User: The target is a bacterial DUF6504 domain-containing protein.

Target sequence: MTRLWTAGQEIRVQRDAHGKLLKFTWQGRTHPIQKVRQRWQVDADWWSEEGRVFREYFAVTTTDGLLCVLYFDFLDEQWYIAKCYD

Starting binder sequence: GKAKMYVEIFEFEDDDGEPEVIIIMTIPKDVNIELFDDRDEMIEFLQKLAGKSVEEVKEILKKFGEKYNIEIEIN

The predicted pose of the binder on its target:
Amino acid sequence: MTRLWTAGQEIRVQRDAHGKLLKFTWQGRTHPIQKVRQRWQVDADWWSEEGRVFREYFAVTTTDGLLCVLYFDFLDEQWYIAKCYD
Amino acid sequence: GKAKMYVEIFEFEDDDGEPEVIIIMTIPKDVNIELFDDRDEMIEFLQKLAGKSVEEVKEILKKFGEKYNIEIEIN
Repeated sequence: MTRLWTAGQEIRVQRDAHGKLLKFTWQGRTHPIQKVRQRWQVDADWWSEEGRVFREYFAVTTTDGLLCVLYFDFLDEQWYIAKCYD
Repeated sequence: GKAKMYVEIFEFEDDDGEPEVIIIMTIPKDVNIELFDDRDEMIEFLQKLAGKSVEEVKEILKKFGEKYNIEIEIN
């Protein structure tokens, strides 16, 4: 039973040379990141290897007024947006 | 033993003097099987931590551990 927001939408994230998140592009729009408010890394094992959750989540604010949850999936090495608050 | 989950919480000040929180969670297989009916339920729990302060996260984890009789080790 899969919910749309738990599946995440693939995004592109730009970082500086030190690894700081600069901006992300979602649905054809680029959102400059103002601040990373929270980071959490999860390594949650599952009874199958395909079920493992190994991600780093970032709660960020943007200069255009969004609060978003992004994550990097270590298993497929892609960035996703999980949720965006108005 | 009891089922046990591991959490590390680090609190820093960024360059602007504002708090930045880093949380590292390790959830062993035997804990996940006891807690969640499916993977989507686990993911929903993990994402509910978004935007919470350190105090809020600790309170959520404490209540969670009490409800499910799980030891939460926070270092």

All structures and changes in binding here come from computation, not measurement.

What happens on changing the binder's glutamate 20 to alanine, lysine 29 to histidine and glutamine 47 to arginine?

Advisor: This variant is predicted to impair binding severely, and the starting design remains the reference. With no reliable complex modelled, only the old contacts offer clues. Binder Lys29 lies against target Asp45, Trp46 and Trp47, and Gln47 hydrogen-bonds to target Tyr57, while Glu20 hardly participates. Disturbing either of the first two could be costly.

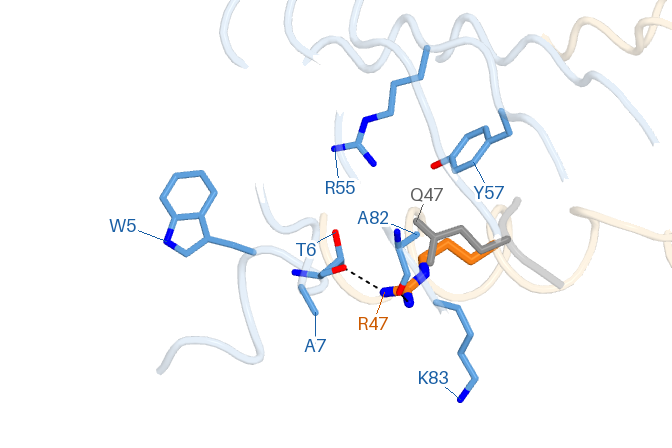
Glutamine 47 to arginine near target Tyr57, Ala82 and Lys83, with the old side chain gray, the new one orange and target residues blue. Here and below, any dashes link polar atoms that lie close in one sampled model; a bond that most other predictions lack is treated as absent in the text.

User: What about isoleucine 23 to methionine, aspartate 38 to serine and glutamine 47 to leucine?

Advisor: These are predicted to improve binding, making this the reference. In the binder's second helix, Leu47 gives up the hydrogen bond to target Tyr57 but nestles among Leu4, Tyr57 and Ala82, and its backbone bonds to Lys83. That largely nonpolar patch plausibly suits leucine, though the changes are not separated. Met23 preserves the backbone pairing with target Arg39 and Gln41, and position 38 stays peripheral.

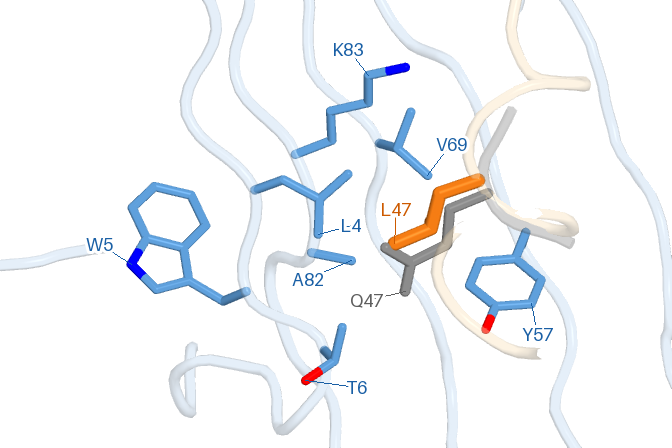
Glutamine 47 to leucine, with target Leu4, Tyr57, Ala82 and Lys83.

User: And isoleucine 24 to asparagine, in the binder's second strand?

Advisor: It is predicted to be neutral, so the reference stands. Ile24 rests against target Gln41, which asparagine only grazes. Other contacts come and go, suggesting that this one is dispensable.

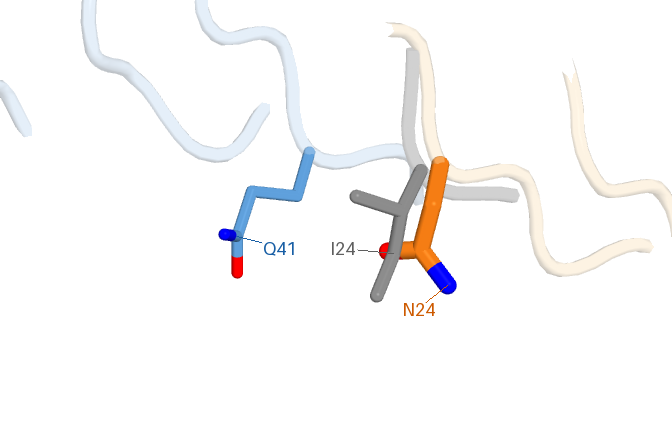
Isoleucine 24 to asparagine, beside target Gln41.

User: How about phenylalanine 36 to methionine, aspartate 40 to serine and methionine 42 to aspartate?

Advisor: The set is predicted to be strongly deleterious and is dropped, with no trustworthy binding mode emerging. In the reference, Phe36 touches target Trp46, Asp40 hydrogen-bonds to target Thr6, and Met42 sits among target Ala44, Trp46 and Val53. Burying a charge in that greasy site is a likely culprit, but not a proven one.

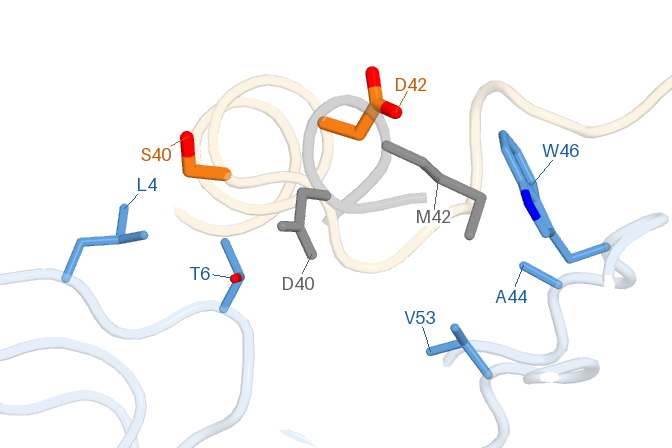
Methionine 42 to aspartate and aspartate 40 to serine, overlaid on the reference pose with target Thr6, Ala44, Trp46 and Val53.

User: What of methionine 25 to tyrosine, glutamate 44 to aspartate and leucine 46 to proline?

Advisor: They are predicted to impair binding greatly and are discarded. The variant's placement is uncertain. Binder Met25 and Leu46 both lean on target Val42, and Glu44 on target Thr6. Proline lacks the amide hydrogen that a helix needs, so it may distort the second helix, while tyrosine may crowd the paired strands.

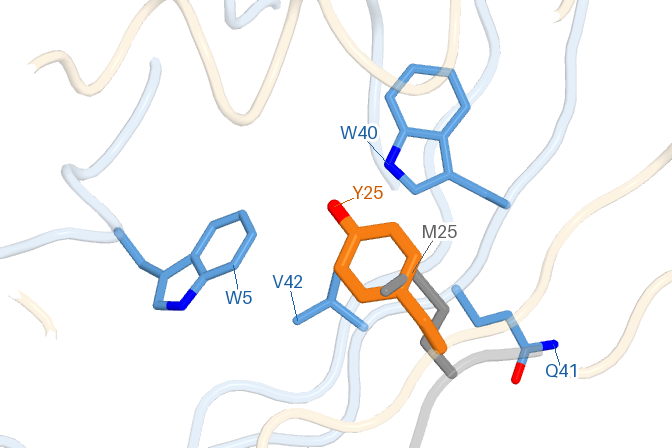
Methionine 25 to tyrosine, with target Trp40, Gln41 and Val42.

User: And lysine 29 to arginine, in the binder's first helix?

Advisor: This is predicted to be neutral and is not kept. Arginine retains lysine's contacts with target Asp45, Trp46 and Trp47, adding a salt bridge to Asp45 and a hydrogen bond to the Trp46 backbone. Those bonds may only repay the cost of displacing water.

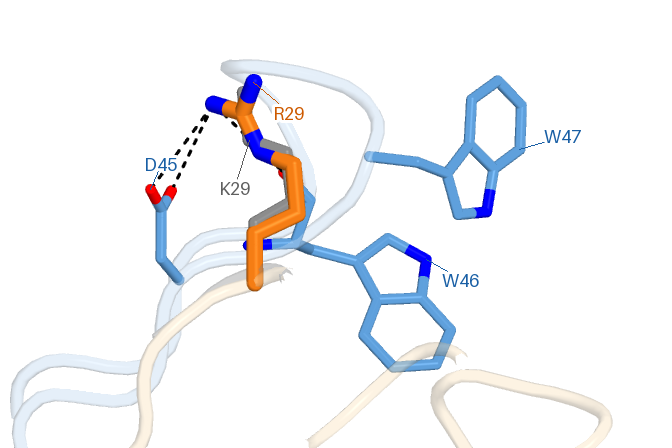
Lysine 29 to arginine, with target Asp45, Trp46 and Trp47.

User: What about aspartate 14 to glycine, isoleucine 43 to glutamate and leucine 46 to tyrosine?

Advisor: Their net effect is predicted to be neutral, leaving the reference in place. Binder position 14 has no lasting contact either way. Glu43 keeps target Val53 and trades Thr6 for a salt bridge with Arg55. Tyr46 still covers target Val42, reaches Ala44 and makes a backbone hydrogen bond to Trp40. Losses elsewhere, including binder Asp40's bond to target Thr6, may offset these gains.

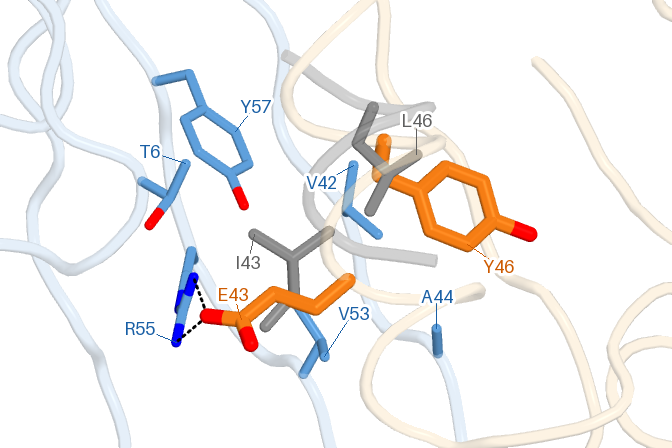
Isoleucine 43 to glutamate and leucine 46 to tyrosine, with target Val42, Ala44, Val53 and Arg55.

User: Suppose we change isoleucine 22 to alanine, isoleucine 24 to asparagine and threonine 26 to arginine?

Advisor: The combination is predicted to be beneficial and becomes the reference. Thr26 scarcely reaches target Asp43, whereas Arg26 forms salt bridges with Asp43 and Asp45 and bonds to the Asp43 backbone. Ala22 still touches target Arg39, and Asn24 again loosens the contact with target Gln41. Since Asn24 alone is neutral, a positive charge beside the acidic patch is an attractive explanation, although Ala22 may contribute.

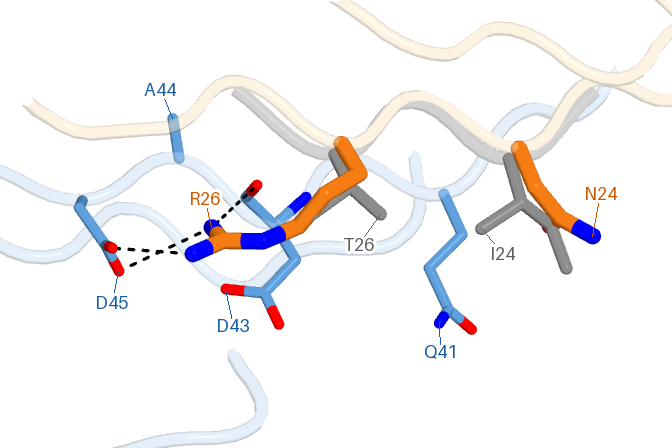
Threonine 26 to arginine and isoleucine 24 to asparagine, with target Gln41, Asp43 and Asp45.

User: Then arginine 26 to aspartate, arginine 39 to histidine and leucine 46 to arginine?

Advisor: These are predicted to be highly deleterious and are set aside, with no dependable complex to inspect. Asp26 would face like charges at target Asp43 and Asp45. Histidine may not match binder Arg39's reach to target Trp46 and the Gly51 and Arg52 backbone, and Arg46 would bring charge against target Val42. Any of these could contribute.

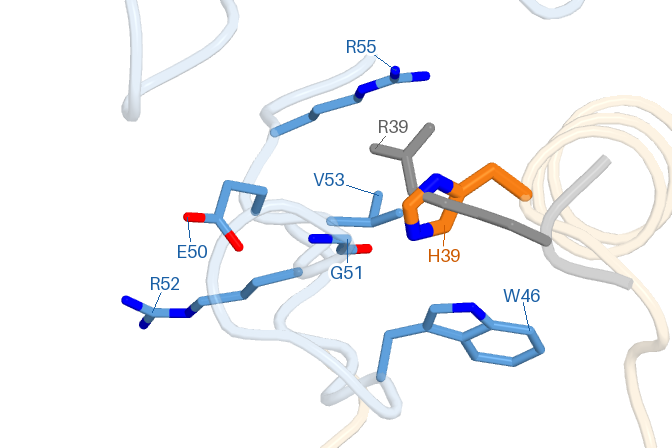
Arginine 39 to histidine, overlaid on the reference pose with target Trp46, Gly51, Arg52 and Arg55.

User: How do isoleucine 27 to serine, serine 38 to phenylalanine and glycine 51 to glutamine fare?

Advisor: They are predicted to impair binding sharply, without a credible docked structure, so the reference holds. Binder Ile27 pairs with the backbone of target Asp43 and Asp45 and covers Ala44, which serine would shield poorly. Gly51 bonds through its backbone to target Gln38 and may need glycine's flexibility. Ser38 only skims target Trp46, so the effect of a large ring there is unclear.

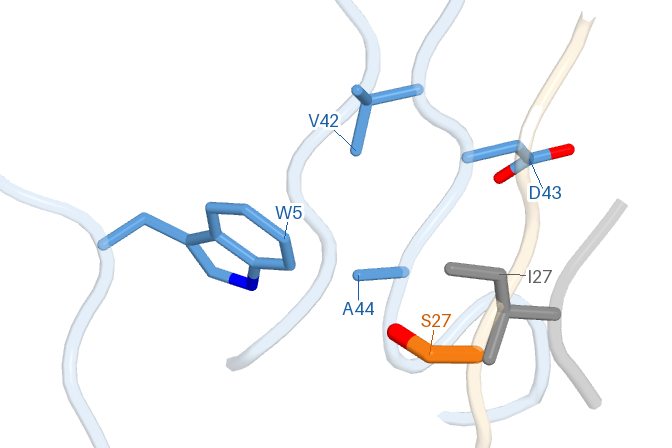
Isoleucine 27 to serine, with target Val42, Asp43 and Ala44.

User: What about alanine 22 to asparagine with lysine 29 to arginine?

Advisor: This pair is predicted to improve binding and is carried forward. Asn22 has less contact with target Arg39 than alanine does. Lys29, by now touching only target Trp47, gives way to an arginine that lies against Trp46 and bonds to its backbone. Because Arg29 is neutral in the earlier setting, the gain may come from Asn22 or depend on the intervening changes.

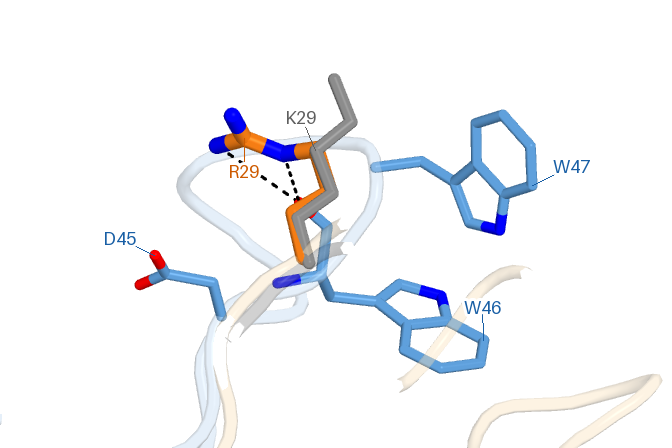
Lysine 29 to arginine, beside target Asp45, Trp46 and Trp47.

User: And glutamate 20 to aspartate, phenylalanine 36 to tryptophan and leucine 46 to lysine?

Advisor: The variant is predicted to be very deleterious and is not retained. Its binding mode is unresolved. Binder Glu20 is marginal, but a larger ring at 36 could crowd target Trp46, and Lys46 would put charge beside target Val42. That fits the variants with Arg46 and Tyr46, though position 46 never changes alone.

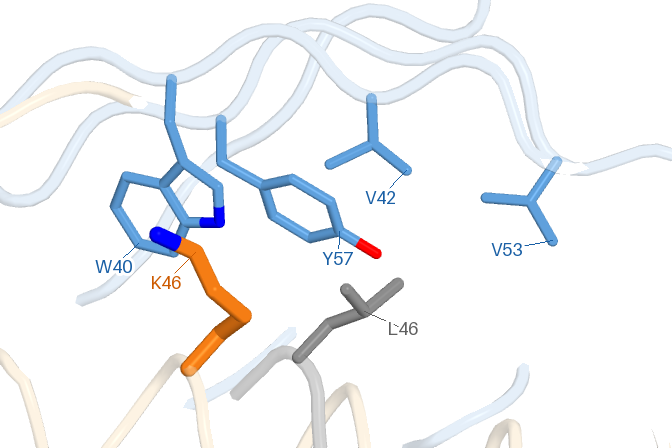
Leucine 46 to lysine, overlaid on the reference pose with target Trp40, Val42, Val53 and Tyr57.

User: What does aspartate 15 to lysine do?

Advisor: The charge reversal is predicted to be neutral, and the reference is unchanged. Neither side chain in this binder loop holds a persistent contact with the target, which probably explains the indifference.

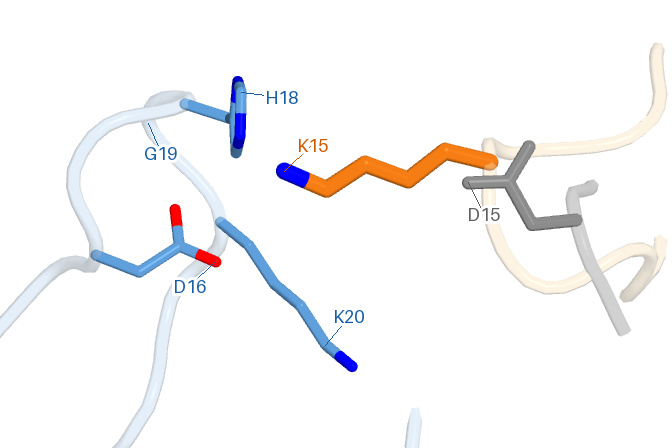
Aspartate 15 to lysine, with target Asp16, His18, Gly19 and Lys20.

User: And arginine 39 to isoleucine, in the binder's second helix?

Advisor: This single change is predicted to impair binding substantially and is rejected. Binder Arg39 lies against target Trp46 and Gly51 and hydrogen-bonds to the Gly51 backbone, despite the like charge of target Arg55 nearby. Isoleucine meets target Trp5 and Tyr57 instead as the binder shifts, and binder Val21 loses its pairing with target Arg37. Arginine's length and polar tip appear to hold the orientation.

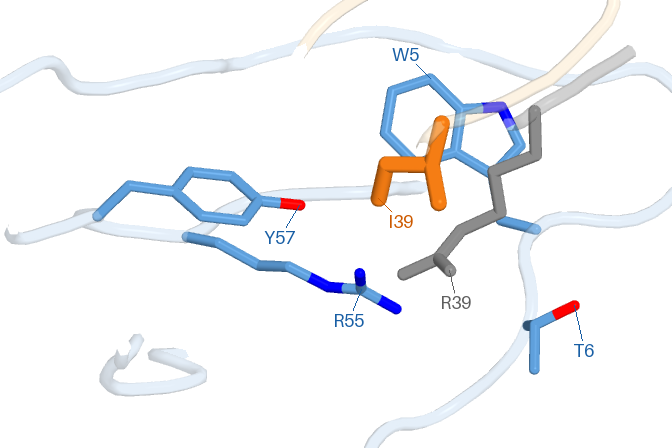
Arginine 39 to isoleucine, with the old binder overlaid on the new pose near target Trp5, Arg55 and Tyr57.

User: What about asparagine 32 to alanine, in the binder's first helix?

Advisor: It is predicted to be beneficial, giving a new reference. Alanine forfeits the hydrogen bond to the backbone of target Asp45 but stays against Trp46, which binder Ile33 now also reaches. A small, helix-favoring residue may let this helix settle around the tryptophan.

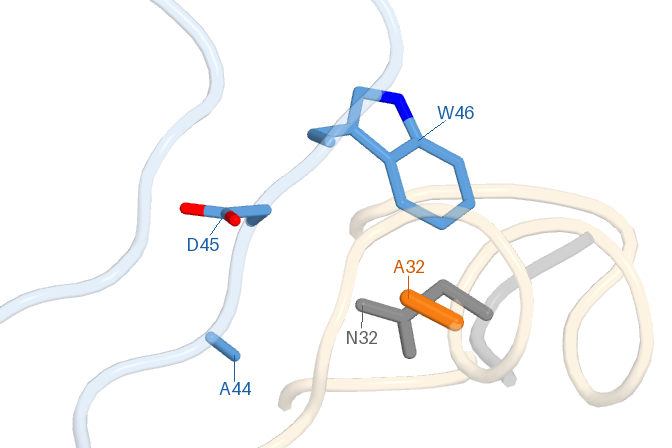
Asparagine 32 to alanine, with target Ala44, Asp45 and Trp46.

User: And glutamate 18 to aspartate, asparagine 24 to alanine and arginine 26 to lysine?

Advisor: Together they are predicted to be neutral and are not adopted. Asp18 adds a salt bridge to the existing contact with target Lys35, and position 24 still just brushes target Gln41. Lys26 keeps the salt bridge to target Asp43 but loses arginine's other interactions, including that with Asp45. Gain and loss may cancel.

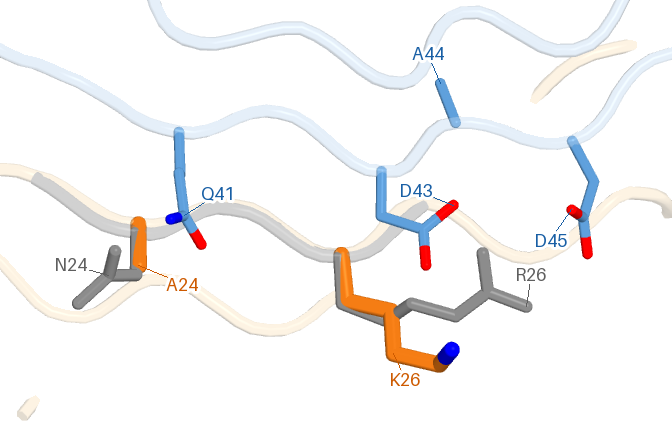
Arginine 26 to lysine and asparagine 24 to alanine, with target Gln41, Asp43 and Asp45.

User: Which design is best overall?

Advisor: It is the reference that introduces Ala32, which also carries Asn22, Met23, Asn24, Arg26, Arg29, Ser38 and Leu47. It is predicted to bind far better than the start, with a confidently modelled interface.

Final sequence: GKAKMYVEIFEFEDDDGEPEVNMNMRIPRDVAIELFDSRDEMIEFLLKLAGKSVEEVKEILKKFGEKYNIEIEIN

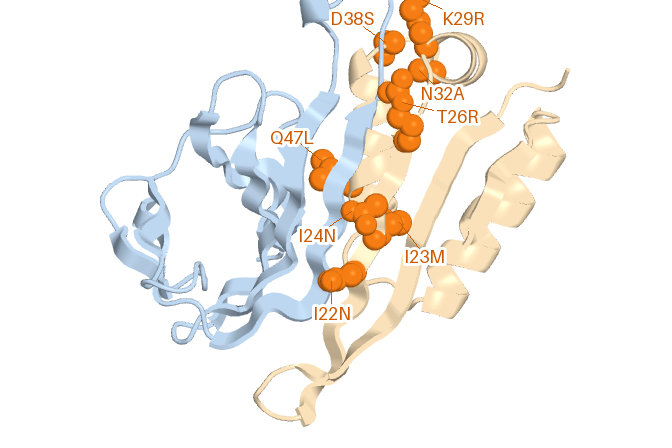
The final complex, with the target pale blue, the binder pale orange and side chains that differ from the start as orange spheres.

User: What does this target want from a binder?

Advisor: The predictions favor a strand that pairs, through binder residues 21, 23, 25 and 27, with the target's backbone from Arg37 to Asp45. A positive side chain at 26 suits target Asp43 and Asp45, while positions 15 and 24 seem permissive.

Around target Trp46, they favor a small alanine at 32, nonpolar Ile33, Phe36 and Met42, and especially the long, hydrogen-bonding Arg39. Binder Leu46 covers target Val42, where tyrosine also seems tolerated, and Leu47 suits the patch of target Leu4, Tyr57 and Ala82.

The clearest thing to avoid is isoleucine in place of binder Arg39. On weaker evidence from combined changes, the predictions also disfavor charge at 42, 46 or 47, proline in the second helix, an acid at 26 and a small polar residue at 27.